The target was a Gammaproteobacteria protein of the nuclear transport factor 2 family. Its site combined strands bearing aromatic side chains with neighboring helices and loops rich in polar and charged ones. The binder was an 80-residue miniprotein. Every structure and outcome here came from computational prediction, and none was tested experimentally.

Target sequence: MKKHLYWLTLMVFISFNAIASDDSDRAKIKKTARLYIESQIQVNSKLMESALDRRLAKRTYWTNKAGEEIILESDYEIMIKVADSYNKDGDRFPENPKIQIDILDTEQNVASVKLTVDDWVDYMHLYKNKAGEWKIINVLWQFHNTLKHSSAVSGS

Starting binder: AEKTREEYKDDPKMRELAPIFIDFIERANAGELKNPSPEFDEILSILSKSIKAKSMFVDLVFEMGIKNEDLKKFLDIVVH

At the start, the binder's third helix lay against the target's Asn64, Ile70 and Leu72, and its fourth ran from the target's Glu73 to Ser85. Its fifth helix led to a terminal His80, set among the target's Tyr86, Trp120, Trp141 and Phe143. Each trial mutated the running best, initially this design.

The first trial combined Ile51Val, Phe62Leu, Lys73Ile and Leu75Met, and was expected to leave affinity about the same. Val51 still rested against the target's Glu73 and Asp75, and Leu62 against its Ser85, while the other two only grazed the target. Similar side chains apparently did similar jobs, and the starting design stayed.

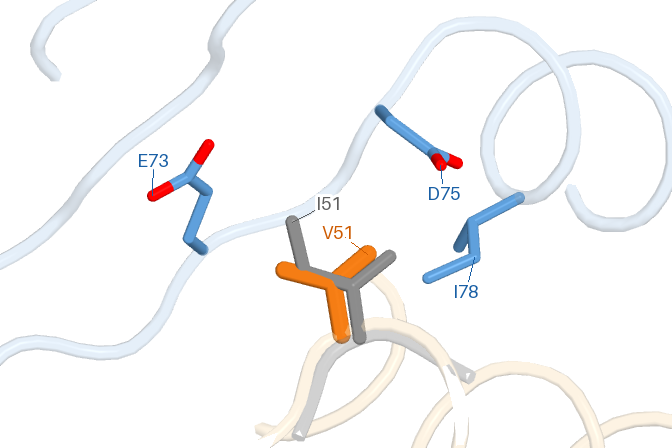
Ile51Val near the target's Glu73, Asp75 and Ile78, with the old side chain gray, the new one orange and target residues blue. These views use one predicted model apiece and draw its polar contacts as dashes; the discussion ignores those that don't recur across predictions.

Pro36Gly, Ile51Tyr, Lys54Glu and Asp76Asn together were expected to reduce affinity sharply. The variant could not be placed reliably, so its contacts were unknown. Lys54 had hydrogen-bonded to the target's Ser74 and Glu73 backbone, and Asp76 had formed a salt bridge with its Arg92. Reversing one charge and removing the other may have hurt, but no mutation could be singled out.

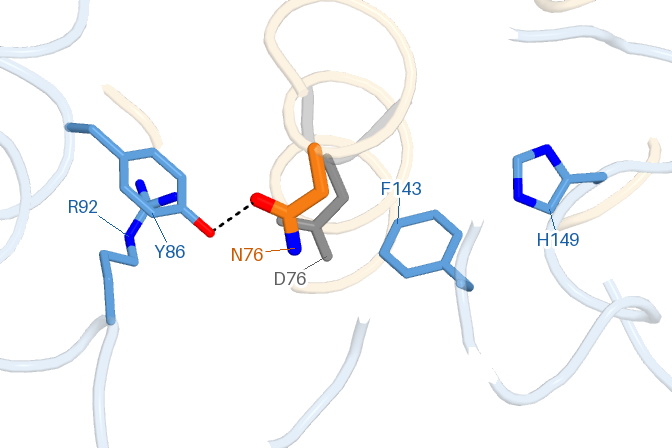
Asp76Asn with the target's Tyr86, Arg92, Phe143 and His149.

With Asn35Ser, Lys72Asp, Lys73Asp and His80Gly, expected affinity hardly moved. Gly80 gave up most of the histidine's contact with the target's aromatic cluster, and Ser35 lost hold of the target's Ser151. Asp72 paired with the target's Arg92, however, and the binder's Asp41 gained hydrogen bonds, so gains may have offset losses.

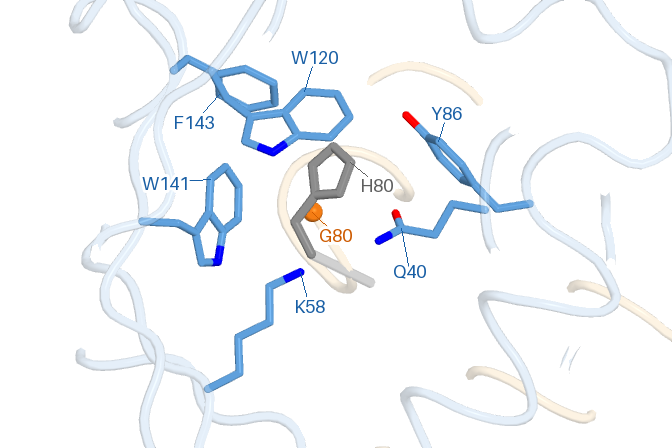
His80Gly with the target's Lys58, Tyr86, Trp120, Trp141 and Phe143.

A large reduction in affinity was expected from Lys54Thr, Ser55Val, Leu75Ala and His80Phe. No dependable binding geometry emerged. Threonine is too short to reach as Lys54 had, and valine lacks the hydroxyl that Ser55 had offered the target's Lys81. Both also suit helices poorly, though the other two mutations could have contributed.

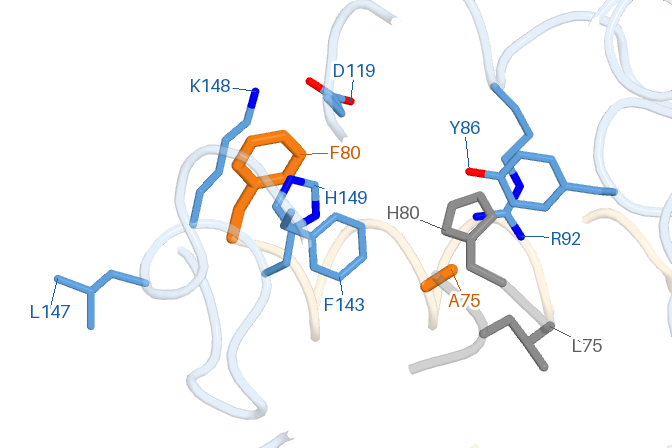
His80Phe and Leu75Ala, laid onto the earlier pose, near the target's Tyr86, Arg92, Phe143 and His149.

Tyr8Glu, Asp41Glu, Leu44Gly and Phe62Ala were expected to reduce affinity greatly, and the placement was again uncertain. Leu44 had covered the target's Ile70 and Leu72, and Phe62 had leaned on its Ser85. Stripping away these hydrophobic side chains, and putting a flexible glycine in the third helix, plausibly weakened both interface and fold.

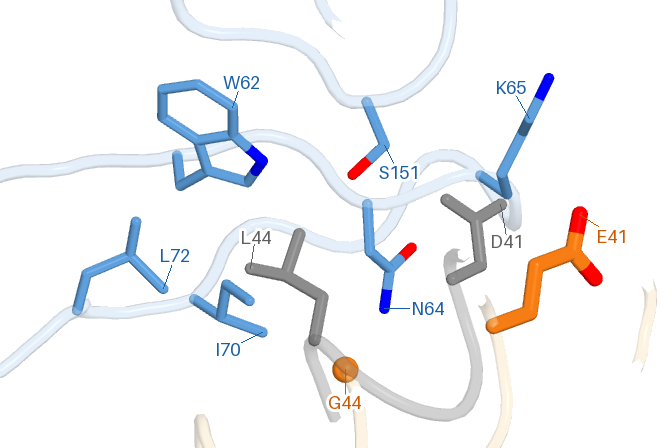
Asp41Glu and Leu44Gly with the target's Trp62, Asn64, Lys65, Ile70 and Leu72.

Asn35Asp alone made no real difference to expected affinity. This loop residue still touched the target's Ser151 but lost its hydrogen bond, suggesting that the bond was worth little.

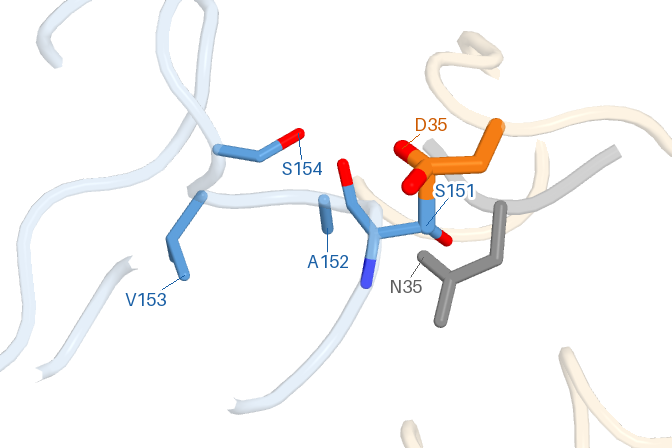
Asn35Asp beside the target's Ser151, Ala152, Val153 and Ser154.

The pair Ile51Arg and Leu75Tyr was expected to reduce affinity. Arg51 formed a salt bridge with the target's Glu73 but also approached its Arg59, where repulsion may have cancelled the benefit. Tyr75 hydrogen-bonded to the target's Ser85 and met its Tyr86, while the binder's Asn35, Pro36 and Asp41 lost contacts.

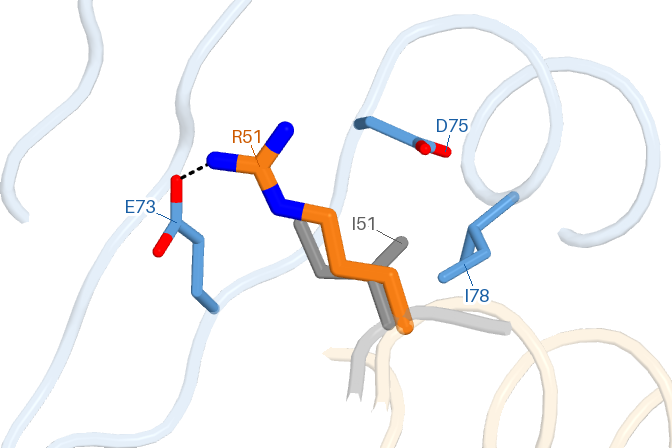
Ile51Arg with the target's Glu73, Asp75 and Ile78.

Expected affinity was essentially unchanged by Asn35Leu and Leu47Val. Leu35 only brushed the target's Ser151, and position 47 had no lasting target contact either way. The loop seemed as tolerant of a hydrophobic residue as of a polar one.

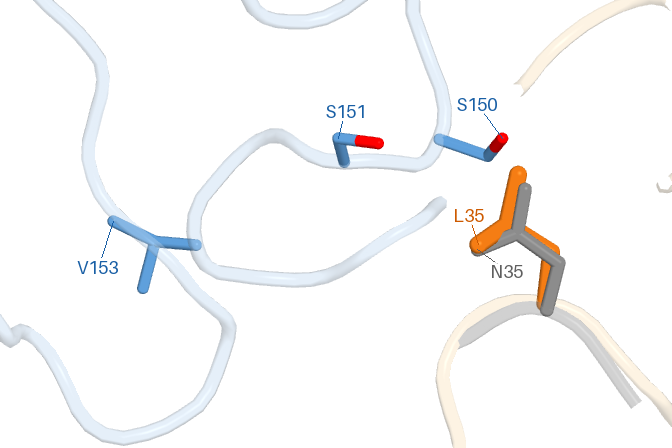
Asn35Leu near the target's Ser150, Ser151 and Val153.

Lys34Glu with Asn35Glu left expected affinity level. Neither glutamate engaged the target, and the binder's Pro36 came away from the target's Lys65, Ser151 and Ala152. Those loop contacts appeared dispensable, and the starting design remained the running best.

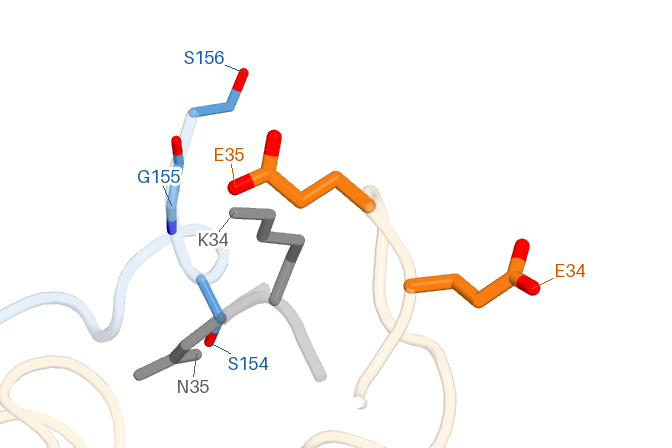
Asn35Glu and Lys34Glu, with the old binder laid onto the new pose, near the target's Ser154, Gly155 and Ser156.

Glu69Pro was expected to enhance affinity and became the running best. Neither residue made sustained contact with the target, but further along the fifth helix Ile77 gained contact with the target's Trp141 and Phe143. Proline often suits the beginning of a helix, so it may have steadied this one against the aromatic surface.

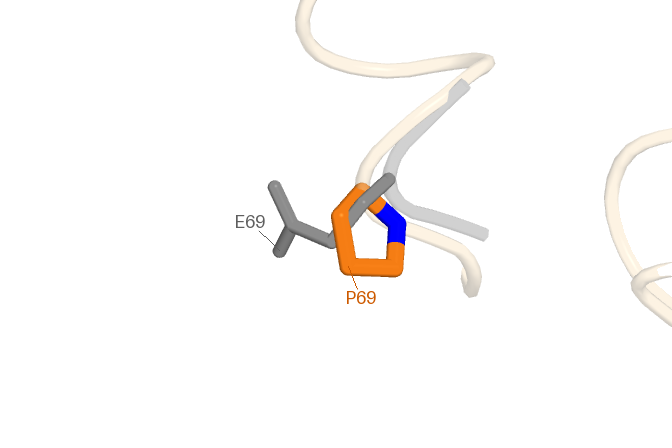
Glu69Pro, with no target residue close enough to be drawn.

Adding Glu7Lys and Pro36Asp was expected to enhance affinity further, and both were carried forward. Their own contacts did not explain this, since Lys7 sat near the like-charged target Lys81 and Asp36 only skimmed the target's Lys65 and Ser151. Nearby, though, the binder's Asp41 gained contact with the target's Lys65 and a hydrogen bond to its Ala66 backbone, perhaps because the preceding loop had relaxed.

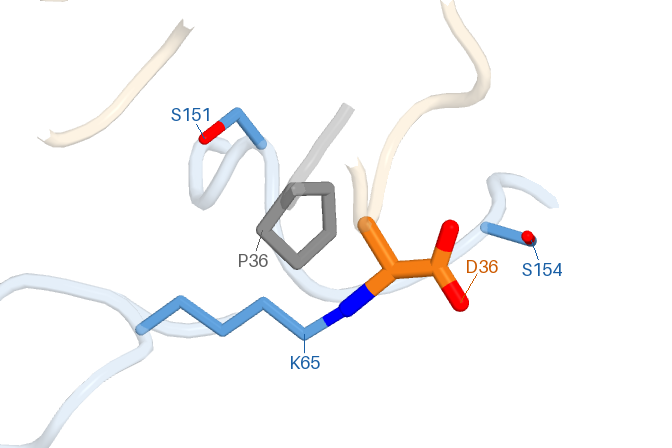
Pro36Asp with the target's Lys65, Ser151 and Ser154.

Lower affinity was expected for Phe40Tyr, Ser55Ala, Asp59Glu and Lys72Asp, which were not kept. Ala55 lost the serine's hydrogen bonds to the target's Lys81, and Glu59 lost the salt bridge to the same lysine. Tyr40 made no lasting contact. Asp72 exchanged a salt bridge with the target's Asp91 for one with its Arg92, as it had in an earlier neutral variant, so the loosened grip on Lys81 seemed the likelier cause.

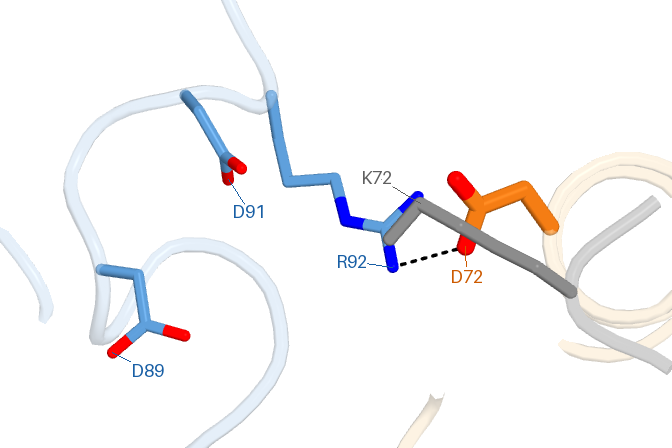
Lys72Asp with the target's Asp89, Asp91 and Arg92.

Asn35Gly, Lys72Leu, Lys73Asn and His80Met were together expected to enhance affinity, giving a new running best. The Gly35 backbone hydrogen-bonded to the target's Lys65. Leu72 lay along the target's Arg92 without the lysine's repulsion, although the salt bridge to its Asp91 was gone. Lys73 had by now reached the target's His149 and Ser150, and Asn73 instead bonded to both the side chain and backbone of His149. Met80 kept contact with the target's Tyr86 and Trp120. The credit could not be divided among the four.

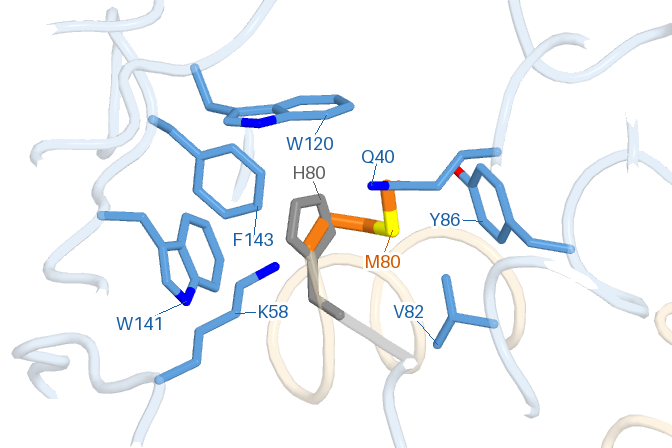
His80Met with the target's Lys58, Val82, Tyr86, Trp120, Trp141 and Phe143.

Asn73Ile and Asp76Phe were expected to reduce affinity steeply. Ile73 lost the hydrogen bonds to the target's His149. Phe76 nestled among the target's Tyr86, Trp120, Trp141 and Phe143, but gave up the aspartate's hydrogen bond to Tyr86, and the binder's Asp41 slipped from the target's Lys65 and Ala66. Added hydrophobic contact apparently could not replace these polar interactions.

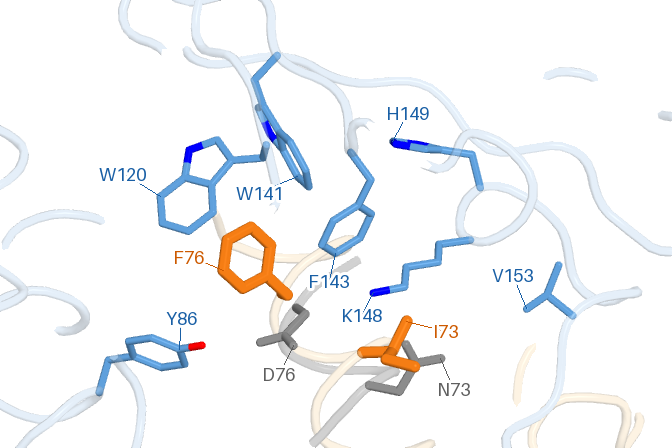
Asp76Phe and Asn73Ile with the target's Tyr86, Trp120, Trp141, Phe143 and His149.

The combination of Gly35Tyr, Leu44Ile, Phe62Val and Asn73Tyr was expected to reduce affinity. Phe62 had come to span the target's Lys81, Val82, Ser85 and Tyr86, whereas the small valine scarcely reached Ser85. Tyr35 and Tyr73 traded hydrogen bonds for contact with the target's Ser154 and Lys148, respectively. Ile44 preserved the leucine's contacts, making it the least obvious culprit.

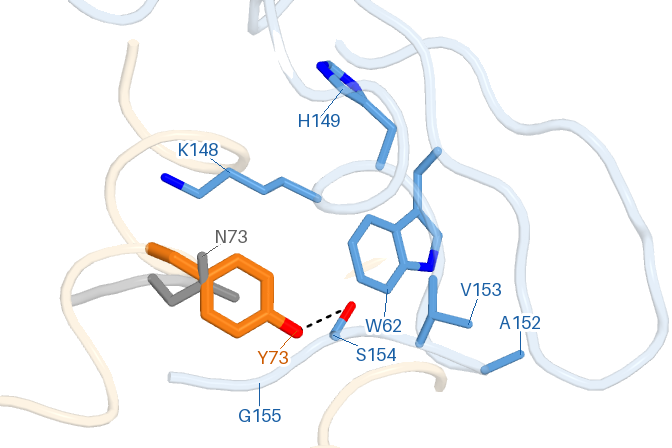
Asn73Tyr with the target's Trp62, Lys148, His149 and Val153.

For Asp59Glu with Leu75Ala, the expected reduction in affinity was large. Glu59 retained the salt bridge to the target's Lys81, but Ala75 lost the contact that Leu75 had developed with its Tyr86. The binder's Asn73 and Asp76 also lost their hydrogen bonds to the target's His149 and Tyr86. Leu75 may have been seating the fifth helix, although neither mutation was tried alone.

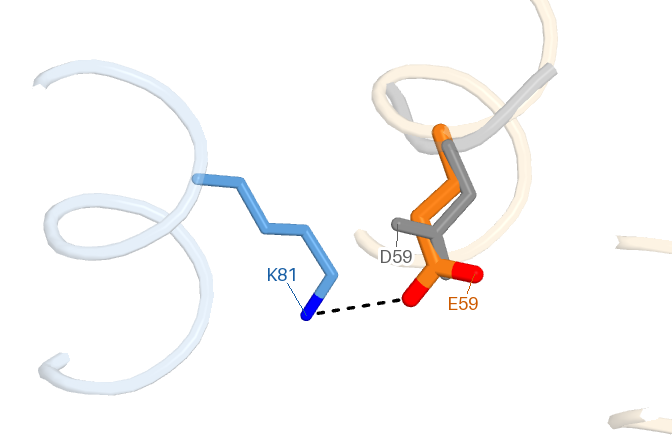
Asp59Glu with the target's Lys81.

Ile77Tyr on its own was expected to reduce affinity. The tyrosine kept the isoleucine's contacts with the target's Trp62 and Phe143, reached its Ser154 and hydrogen-bonded to its Lys148 backbone. Yet the binder's Gly35 and Asp41 lost interactions with the target's Lys65 and Ala66, suggesting that the larger ring shifted the binder at a cost elsewhere.

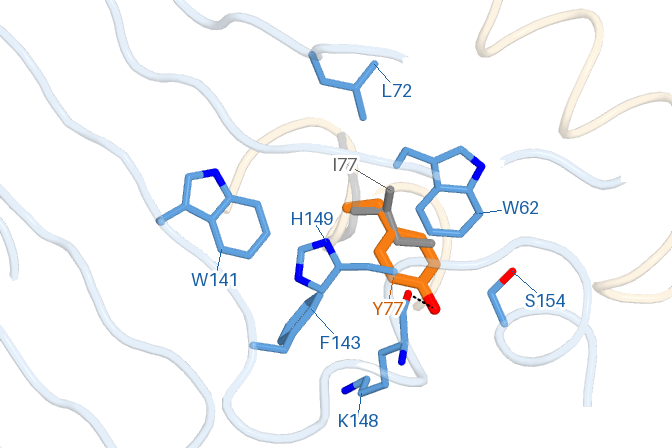
Ile77Tyr with the target's Trp62, Phe143, Lys148 and Ser154.

The best design overall therefore carried Glu7Lys, Asn35Gly, Pro36Asp, Glu69Pro, Lys72Leu, Lys73Asn and His80Met. Its interface was modelled with confidence, and it was expected to have much higher affinity than the start.

Final binder: AEKTREKYKDDPKMRELAPIFIDFIERANAGELKGDSPEFDEILSILSKSIKAKSMFVDLVFEMGIKNPDLLNFLDIVVM

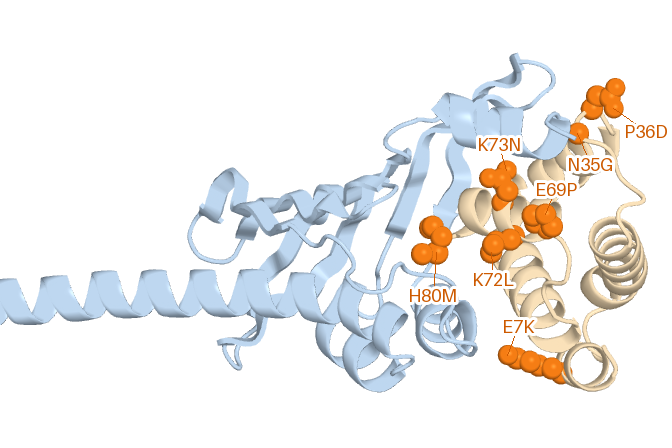
The final complex, with the target pale blue, the binder pale orange and side chains that differ from the start as orange spheres.

For this target, the predictions favored hydrophobic side chains of fitting size: binder Leu44 on the target's Ile70 and Leu72, Phe62 along its Lys81 to Tyr86 helix, Leu75 and Met80 against its Tyr86, and Ile77 on its Trp62 and Phe143. Between these they favored well-placed polar groups: binder Asp41 at the target's Lys65 and Ala66 backbone, Lys54 at its Glu73 and Ser74, Ser55 and Asp59 at its Lys81, Asn73 at its His149, and Asp76 at its Tyr86. Proline at binder position 69 helped without touching the target, position 35 accepted varied chemistry, and position 51 did well with a branched aliphatic residue.

The predictions disfavored tyrosine at binder position 77. Less certainly, because the mutations came in groups, they argued against shrinking positions 44 or 75, cutting 62 down to valine or alanine, putting arginine at 51, or exchanging the polar residues at 54, 55, 73 and 76 for side chains that could not preserve their interactions.